User: A methionine sits in a helix of my target, a DUF6522 family protein from Roseobacteraceae, near a run of strands. I want a nanobody for that surface.

Target: MKLSLANGQVTVDGADLAPLLAMEPDGLRRKMRDGDVRILSETGEGDDAGRQRVTFWTKQWRVRLTCDAEGVVVKQSRARIGP

Starting nanobody: QVQLQESGGGLVQAGGSLRLSCAASGNTDNINRMGWYRQAPGKERELVASISRRGSADYADSVKGRFTISRDNAKNTVYLQMNSLKPEDTAVYYCAAHLADFDGSRIRIELNDNYWGQGTQVTVSS

Backbone model:
């Protein structure tokens, strides 16, 4: 999976992200618009310098993607955090 | 393009209450979530509470039952009512606003995760 890094933004394809959050792309779009997916983007430091980490939360799942400077995902984790 | 102005911090005795306010101005139409994070010296910034455009709230376990987040849609303002304050609540409290935008099927996210306020100090004395 590859993220696009440009113009101070990270871009991710909804079709790639939605299955990780156990939903269809249209469902993810609606939740994103309503603010029902919490998002945190972090710039890496120290050993992770040059990397970007983006975390997505729903009520059930936490998905964390770490990418390099070209946007290639080098780490991916998913944890169930609710019923 | 979005500015956040926090207010309401200060010094309070344990067991007391404070109400924080955060007003958003500028290009606010795409704000889909607002909330509060805090950072104590030597600790990482942590979520305190956030609220979606739809009004769904999330709280850190350490503040559940004591803190309440609310929003005033007319003013683009969120409030954090902090009751039963403890010395452990002492921190700089930061307002955050998250914007989401779509380009076809693609989701665009700001690299610095959210717009942030400058922070307001909350000090709870024993």
């Amino acid at each position: 999976m590859k993220l696009s890094l440009a113009n101070g933004q990270v871009t991710v394809d909804g079709a790639d992200l939605a299955p990780l959050l156990a939903m269809e792309p249209d469902g993810l779009r609606r939740k994103m618009r309503d603010g029902d997916v919490r998002i945190l983007s972090e710039t890496g430091e120290g050993d992770d310098a040059g990397r970007q980490r983006v975390t997505f939360w729903t009520k059930q799942w936490r998905v964390r993607l770490t990418c390099d400077a070209e946007g290639v995902v080098v780490k991916q984790s998913r944890a169930r955090i609710g019923p | 393009q979005v500015q956040l102005q926090e207010s309401g911090g200060g010094l309070v005795q344990a067991g007391g209450s404070l109400r924080l306010s955060c007003a958003a101005s500028g290009n606010t139409d795409n704000i889909n979530r607002m909330g509060w994070y805090r950072q104590a010296p030597g600790k990482e910034r942590e979520l305190v509470a956030s609220i979606s455009r739809r009004g769904s709230a999330d709280y850190a376990d350490s503040v559940k039952g004591r803190f309440t987040i609310s929003r005033d849609n007319a003013k683009n303002t969120v409030y954090l009512q902090m009751n039963s304050l403890k010395p452990e609540d002492t921190a700089v409290y930061y307002c955050a606003a998250h914007l989401a935008d779509f380009d076809g099927s693609r989701i665009r996210i700001e690299l610095n995760d959210n717009y942030w306020g400058q922070g307001t100090q909350v000090t709870v004395s024993s």

Model: The structures and effects I describe all come from computation, not experiment. Numbering is sequential along each chain, not an antibody scheme. Each mutant is compared with the template, the best design so far.

User: Should I expect R to K at position 106, I to V at 107 and D to N at 113 to leave binding intact, or change it?

Model: These CDR3 residues have no reliable contacts, since the starting nanobody cannot be placed confidently. The prediction is a change for the better, and this mutant becomes the template. K106 forms a salt bridge with target D13, V107 pairs backbones with target V12 and touches M32, and N113 hydrogen-bonds to the backbone of target I39 and S41. CDR3 appears to lie along the target's strands, though no single mutation can take the credit.

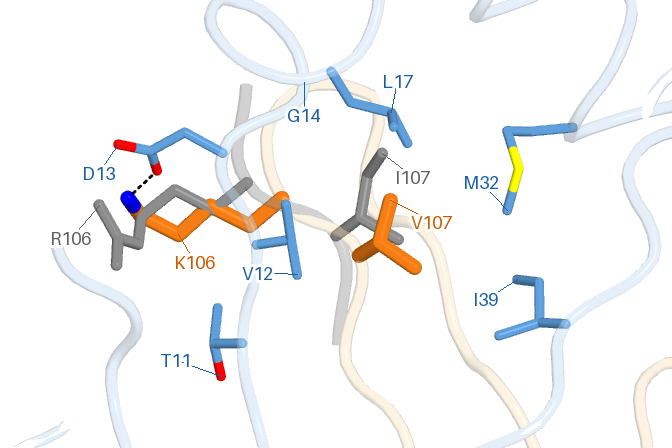
I to V at 107 and R to K at 106 near target T11, V12, D13 and M32, with old side chains gray, new ones orange and target residues blue. Only one of the repeated predictions is pictured each time, with dashes for its possible hydrogen bonds; the text goes by what most predictions agree on, which may be fewer bonds.

User: Comment on whether R to Q at position 33, S to R at 52 and N to Y at 113 favour binding.

Model: The binder's R33 (CDR1), S52 (CDR2) and N113 bond to the backbone of target G35, D34, and I39 and S41, respectively. The mutations strongly disfavour predicted binding. No dependable placement remains, perhaps because several backbone anchors change at once.

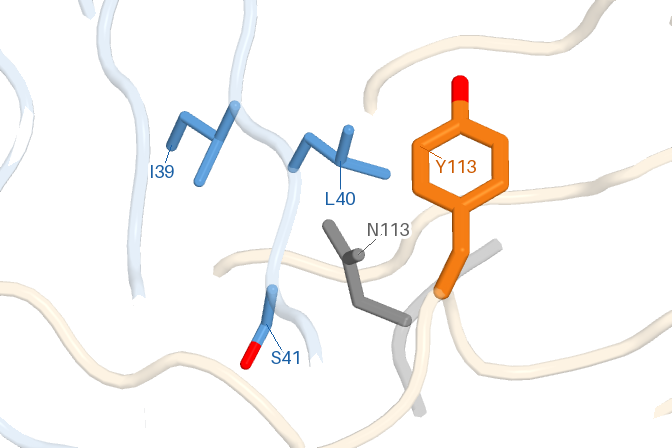
N to Y at 113 beside target I39, L40 and S41.

User: What would you expect from H to E at position 98?

Model: H98, in CDR3, only grazes target I39. Expect much stronger binding, so this is the new template. E98 rests against target R38 and I39 and hydrogen-bonds to the I39 backbone, while the binder's R53 and R54 gain bonds to the backbone of target M32 to D34. A carboxylate accepts hydrogen bonds well and may suit the nearby arginine's charge.

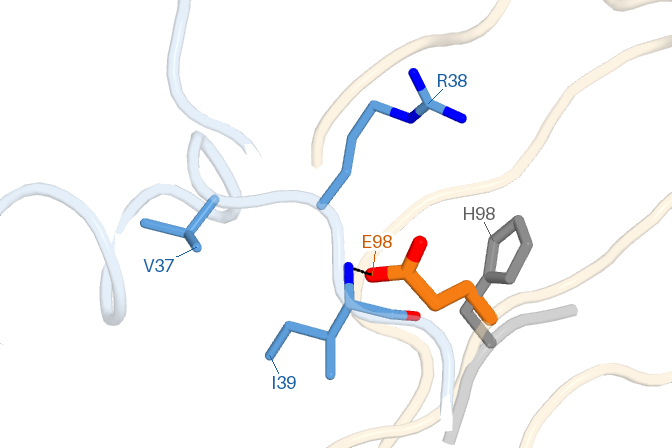
H to E at 98 beside target V37, R38 and I39.

User: Does N to G at position 32 make the binder stick better?

Model: N32, in CDR1, hydrogen-bonds to the backbone of target V37. No, predicted binding is far worse. Glycine makes no lasting contact, and the binder's R53 and R54 lose bonds to the target helix. The asparagine probably steadies the neighbouring loop too.

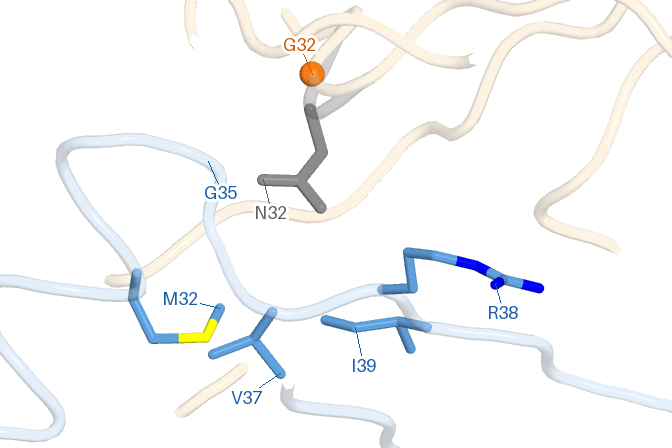
N to G at 32 near target G35 and V37.

User: Is binding preserved with R to A at position 54, F to W at 102 and I to V at 109?

Model: R54, in CDR2, has a salt bridge and backbone bond with target D34. In CDR3, F102 lies against target R29 and M32, and I109 against V10, I39 and F56. Predicted binding is essentially preserved, and the template stays. A54 keeps the backbone bond, W102 also reaches target G14, and V109 trades its hydrophobic partners for target S41. The salt bridge seems dispensable, unless gains mask its loss.

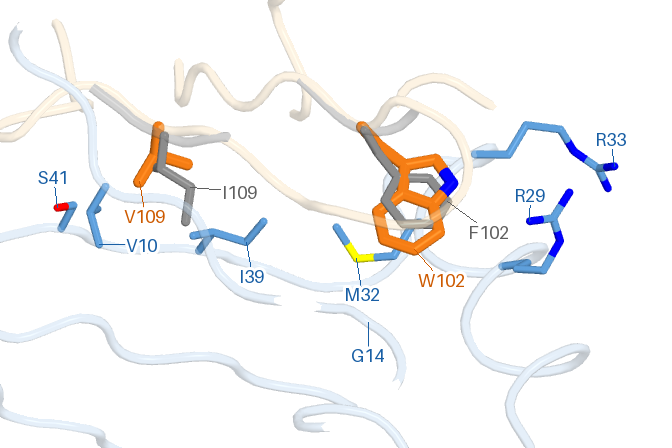
I to V at 109 and F to W at 102 near target V10, G14, M32 and S41.

User: Is the interaction likely to be reinforced by E to Y at position 98?

Model: E98 touches target R38 and bonds to the I39 backbone. No, the model has it severely undermined. Tyrosine leans on target R38 and L40 but loses the hydrogen bond, suggesting that bulk cannot replace a well-placed acceptor.

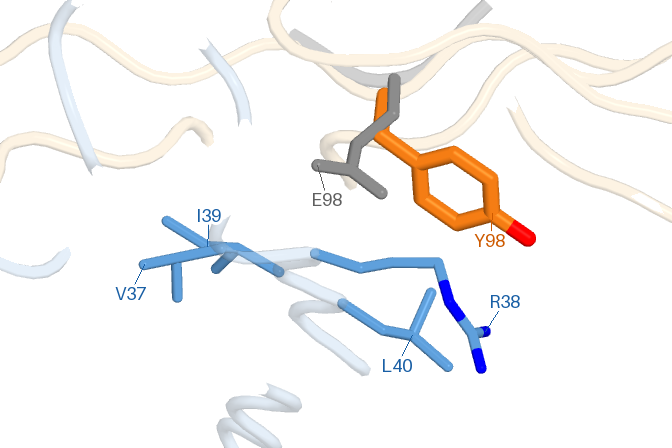
E to Y at 98 beside target R38, I39 and L40.

User: Would D to N at position 58, F to Y at 102 and R to Y at 108 change binding?

Model: D58, in CDR2, brushes target K59, F102 covers target R29 and M32, and R108, in CDR3, rests on target T11. They leave predicted binding intact and are not kept. N58 has no persistent contact, and both tyrosines keep their predecessors' partners, so those spots seem to tolerate a phenol ring.

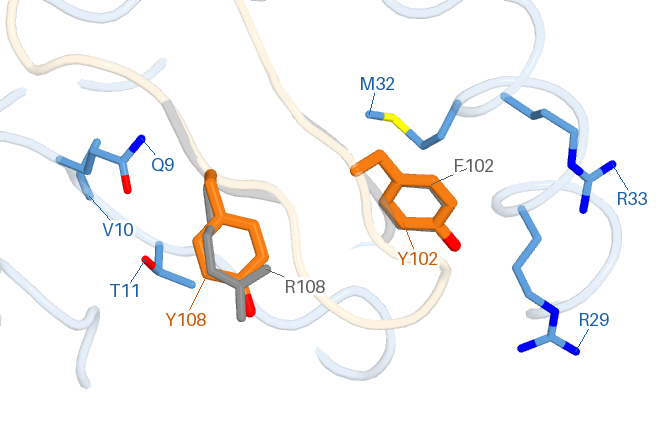
F to Y at 102 and R to Y at 108 near target T11, R29 and M32.

User: Do R to E at position 33, S to I at 52 and G to A at 104 favour or disfavour binding?

Model: The binder's R33 bonds to target G35 and touches R38, S52 bonds to target D34 and D36, and G104, in CDR3, skims target R29. They heavily disfavour modelled binding, leaving no reliable pose. Glutamate and isoleucine side chains cannot donate hydrogen bonds, a plausible handicap beside this acidic turn.

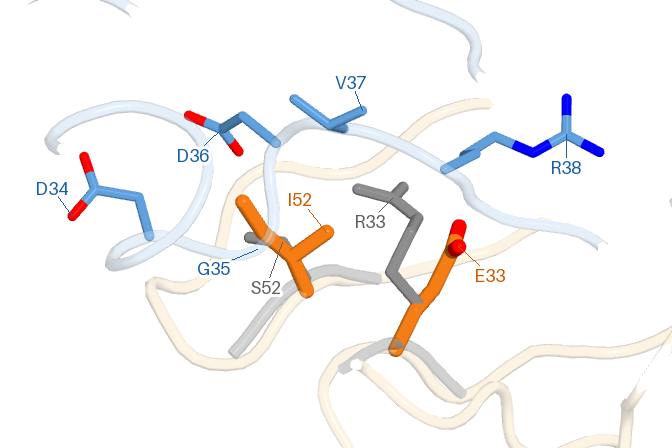
R to E at 33 and S to I at 52, laid onto the template's pose beside target D34 to R38.

User: What should happen with N to K at position 113 alone?

Model: N113 lies against target L40 and bonds to the I39 and S41 backbone. Expect much weaker binding. Lysine finds no stable partner, and the binder's K106 loses its salt bridge. An amide can both donate and accept hydrogen bonds along a strand edge, which lysine cannot mimic.

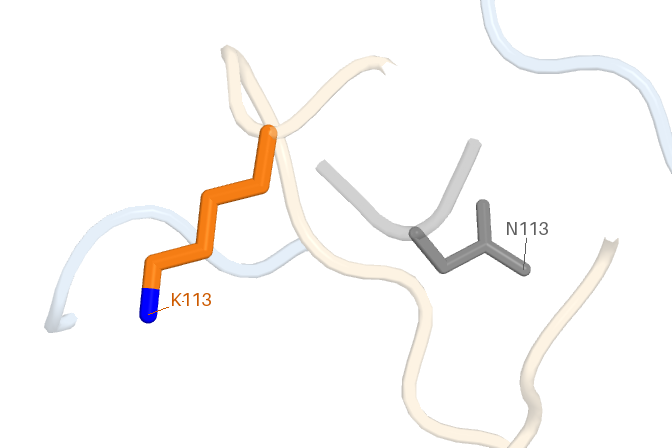
N to K at 113, with the old binder laid onto the new pose and no target residue close enough to draw.

User: Does the binder hold better with R to T at position 54, G to F at 104 and E to F at 110?

Model: R54 pairs with target D34, G104 skims target R29, and E110, in CDR3, bonds through its backbone to target S41. No, computed binding falls sharply. F104 adds little and F110 reaches target Q9, but the binder's T54 and S52 lack the earlier hydrogen bonds to target D34. Alanine keeps its bond at 54, so losing arginine is probably not the whole explanation.

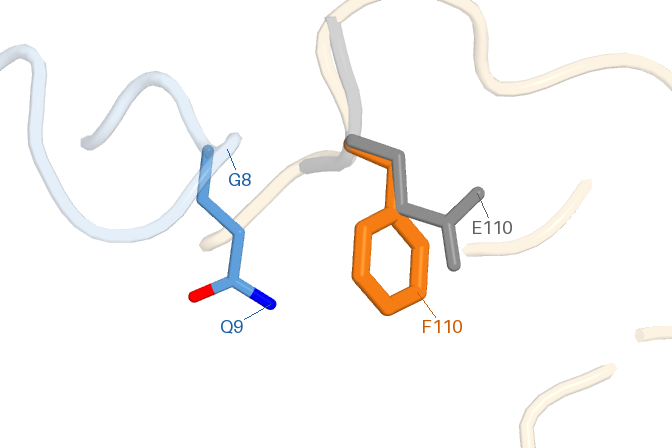
E to F at 110 beside target G8 and Q9.

User: Is binding preserved in the mutant with F to M at position 102?

Model: F102 sits against target R29 and M32. No, predicted binding is reduced. Methionine keeps both and adds target L28, but the binder's R53 loses its bond to target M32. A flat, rigid ring may seat better on this helix than a flexible chain.

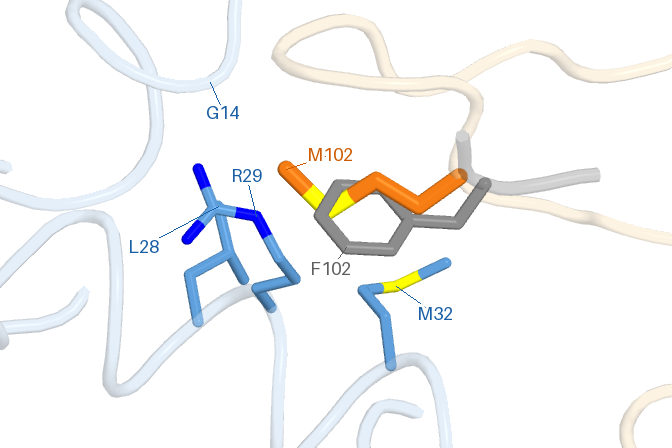
F to M at 102 near target L28, R29 and M32.

User: Would S to N at position 56, K to Y at 106 and N to H at 112 reinforce the interaction?

Model: S56, in CDR2, grazes target D36, K106 forms a salt bridge with target D13, and N112, in CDR3, bonds to target T43. The prediction leaves it as is, and the template stands. N56 gains a bond to target D36, Y106 lies over target T11 and D13, and H112 loses target T43. Gains and losses may cancel.

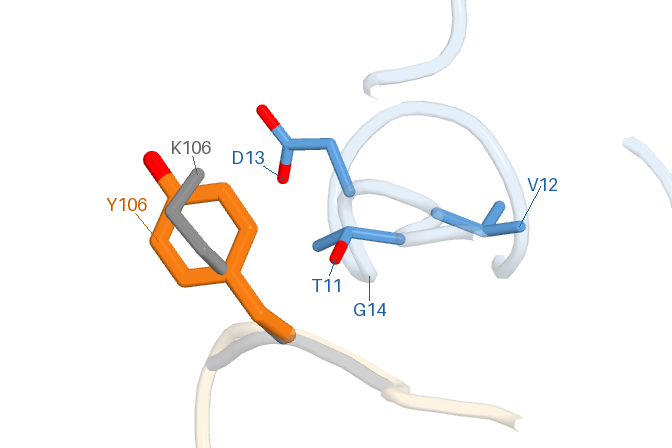
K to Y at 106 beside target T11 and D13.

User: Should I expect D to W at position 58, E to T at 98 and A to G at 100 to alter binding?

Model: D58 brushes target K59, E98 bonds to target I39, and A100, in CDR3, grazes that isoleucine. Expect a large change for the worse. W58 and G100 make no lasting contact, T98 hardly reaches target I39, and the binder's N32, R53 and R54 lose bonds. Threonine is probably too short, though it is not tested alone.

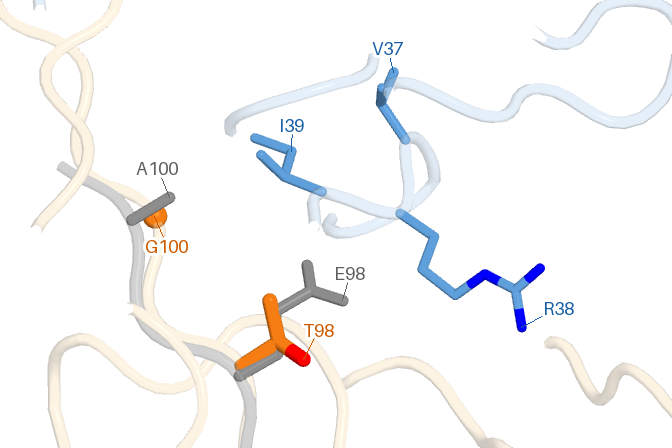
E to T at 98 and A to G at 100 near target V37, R38 and I39.

User: Comment on N to S at position 32, I to L at 109 and L to Q at 111.

Model: N32 bonds to target V37, I109 touches target V10, I39 and F56, and L111, in CDR3, lies among target G8, Q9, V10 and Q52. Together the mutations disfavour predicted binding. L109 keeps its partners, Q111 gives up target V10 but adds a bond to Q52, and S32 loses target V37. That last loss echoes glycine at 32 and may be the cause.

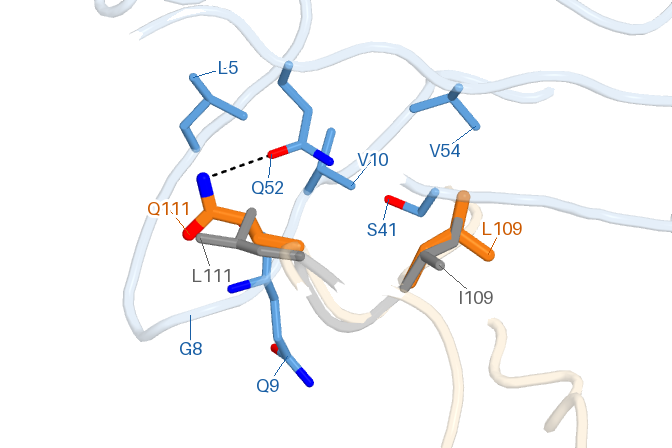
L to Q at 111 and I to L at 109 near target G8, V10 and Q52.

User: What would you expect from R to A at position 54, F to W at 102 and L to A at 111?

Model: R54 pairs with target D34, F102 meets target R29 and M32, and L111 rests on target G8 to V10 and Q52. Expect stronger binding, and this mutant becomes the template. A54 keeps its backbone bond and W102 adds target G14. A111 sheds leucine's packing but gains a backbone pairing with target E42, perhaps because a small residue lets the chains approach. The first two mutations are neutral alongside valine at 109, which points toward A111 without isolating it.

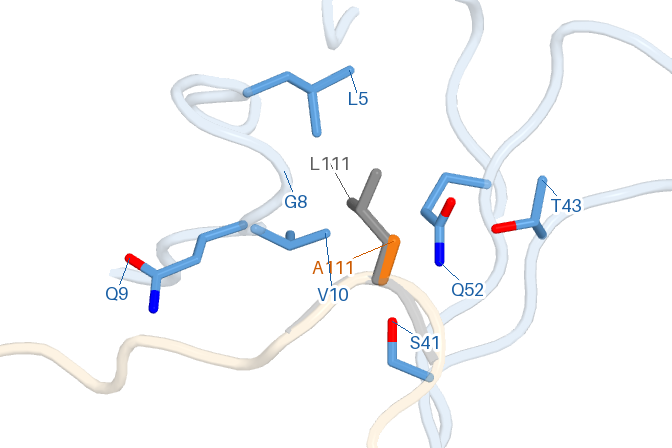
L to A at 111 near target G8, V10, S41 and Q52.

User: Do S to G at position 105, R to I at 108 and I to V at 109 improve the grip?

Model: S105, in CDR3, pairs backbones with target G14, R108 rests on target T11, and I109 pairs with target V10 and touches I39 and F56. No, predicted binding stays roughly where it is, so they are dropped. I108 makes only glancing contact and V109 shifts to target S41, but both backbone pairings survive and probably matter more.

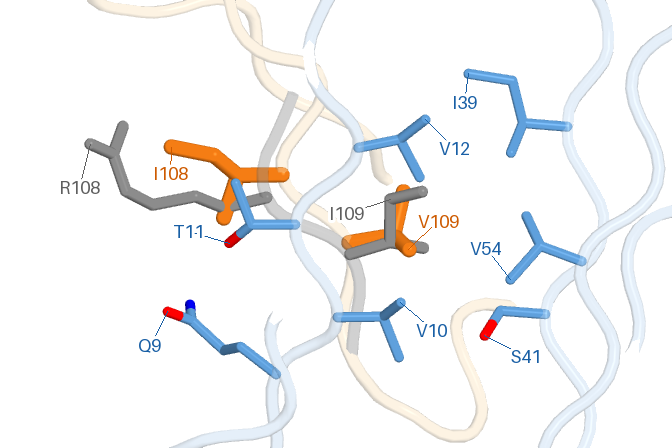
I to V at 109 and R to I at 108 near target V10, T11 and S41.

User: Is binding preserved with W to K at position 102, S to R at 105 and E to L at 110?

Model: W102 covers target G14, R29 and M32, while the backbones of S105 and E110 bond to target G14 and S41. No, it is predicted to drop. Those bonds remain, but K102 only skims the helix and R105 brings positive charge close to target R29. Lost ring packing and repulsion could both contribute.

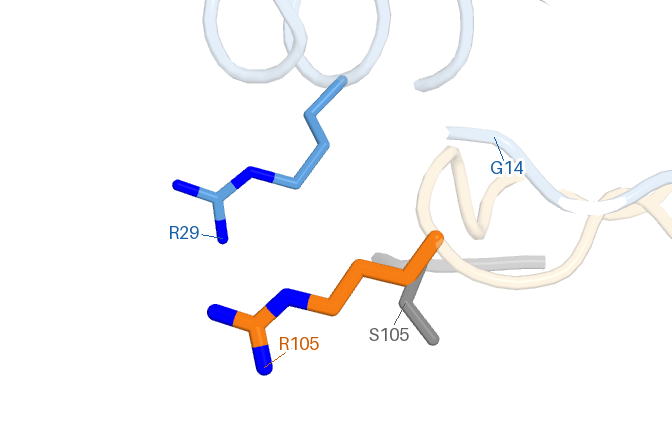
S to R at 105 beside target G14 and R29.

User: Are R to K at position 33, S to H at 52 and A to L at 111 likely to reinforce the interaction?

Model: The binder's R33 contacts target G35 and R38, S52 bonds to target D34 and D36, and A111 bonds to target G8, S41, E42 and Q52. No, it is greatly undermined in the model. K33 keeps target G35 but loses R38, H52 loses serine's hydrogen bonds, and L111 regains packing but keeps only the bond to target G8. Larger residues may hold the backbones apart.

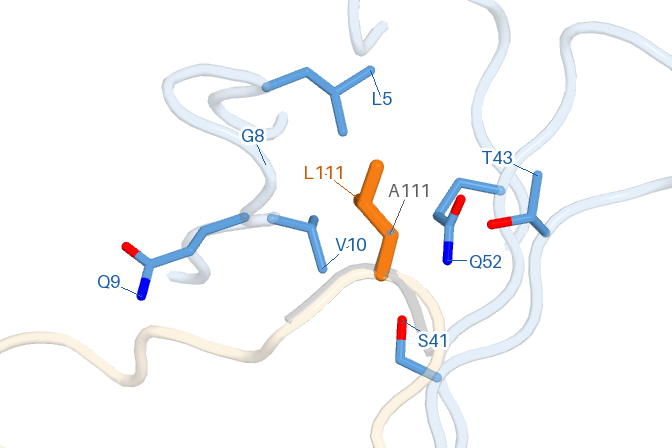
A to L at 111 near target G8, V10, S41 and Q52.

User: Would D to Y at position 101, I to V at 109 and E to P at 110 leave binding intact, or change it?

Model: D101, in CDR3, has no regular partner, while the backbones of I109 and E110 bond to target V10 and S41. Predicted binding stays intact, and the template is unchanged. Y101 brushes target Q9 and M32, and both backbone bonds persist. Proline probably fits because its carbonyl can still accept a hydrogen bond.

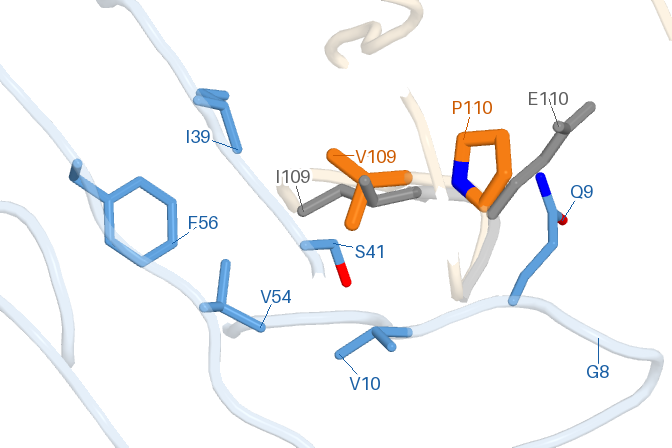
I to V at 109 and E to P at 110 near target V10 and S41.

User: Which design comes out best, and what does this target want?

Model: The best carries A54, E98, W102, K106, V107, A111 and N113. It has a confidently modelled interface and is predicted to bind far better than the start.

Final nanobody: QVQLQESGGGLVQAGGSLRLSCAASGNTDNINRMGWYRQAPGKERELVASISRAGSADYADSVKGRFTISRDNAKNTVYLQMNSLKPEDTAVYYCAAELADWDGSKVRIEANNNYWGQGTQVTVSS

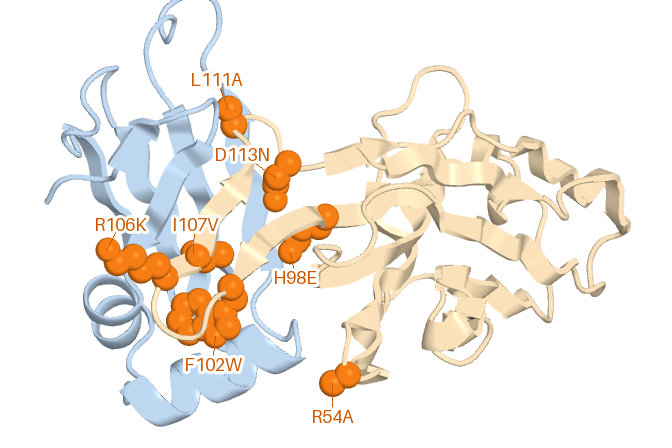
The final complex, with the target pale blue, the binder pale orange and the side chains that differ from the start as orange spheres.

The predictions favour a binder that hydrogen-bonds to the target's backbone. CDR3 positions 105, 107, 109 and 111 pair with target G14, V12, V10 and G8, with hydrophobic side chains at 107 and 109 and, tentatively, a small one at 111. Single mutations support glutamate at 98 and asparagine at 113 for the strand around target I39, asparagine at 32 for target V37, and an aromatic ring at 102 against target R29 and M32. Arginine at 33 and serine at 52 appear to hold the turn around target G35, though they only change in groups. Positions 106, 108 and 110 look more tolerant.

The predictions argue against shortening the side chain at 32, losing the carboxylate at 98 or the amide at 113, and removing the ring at 102. Less certainly, they disfavour bulk at 52 and added positive charge beside target R29.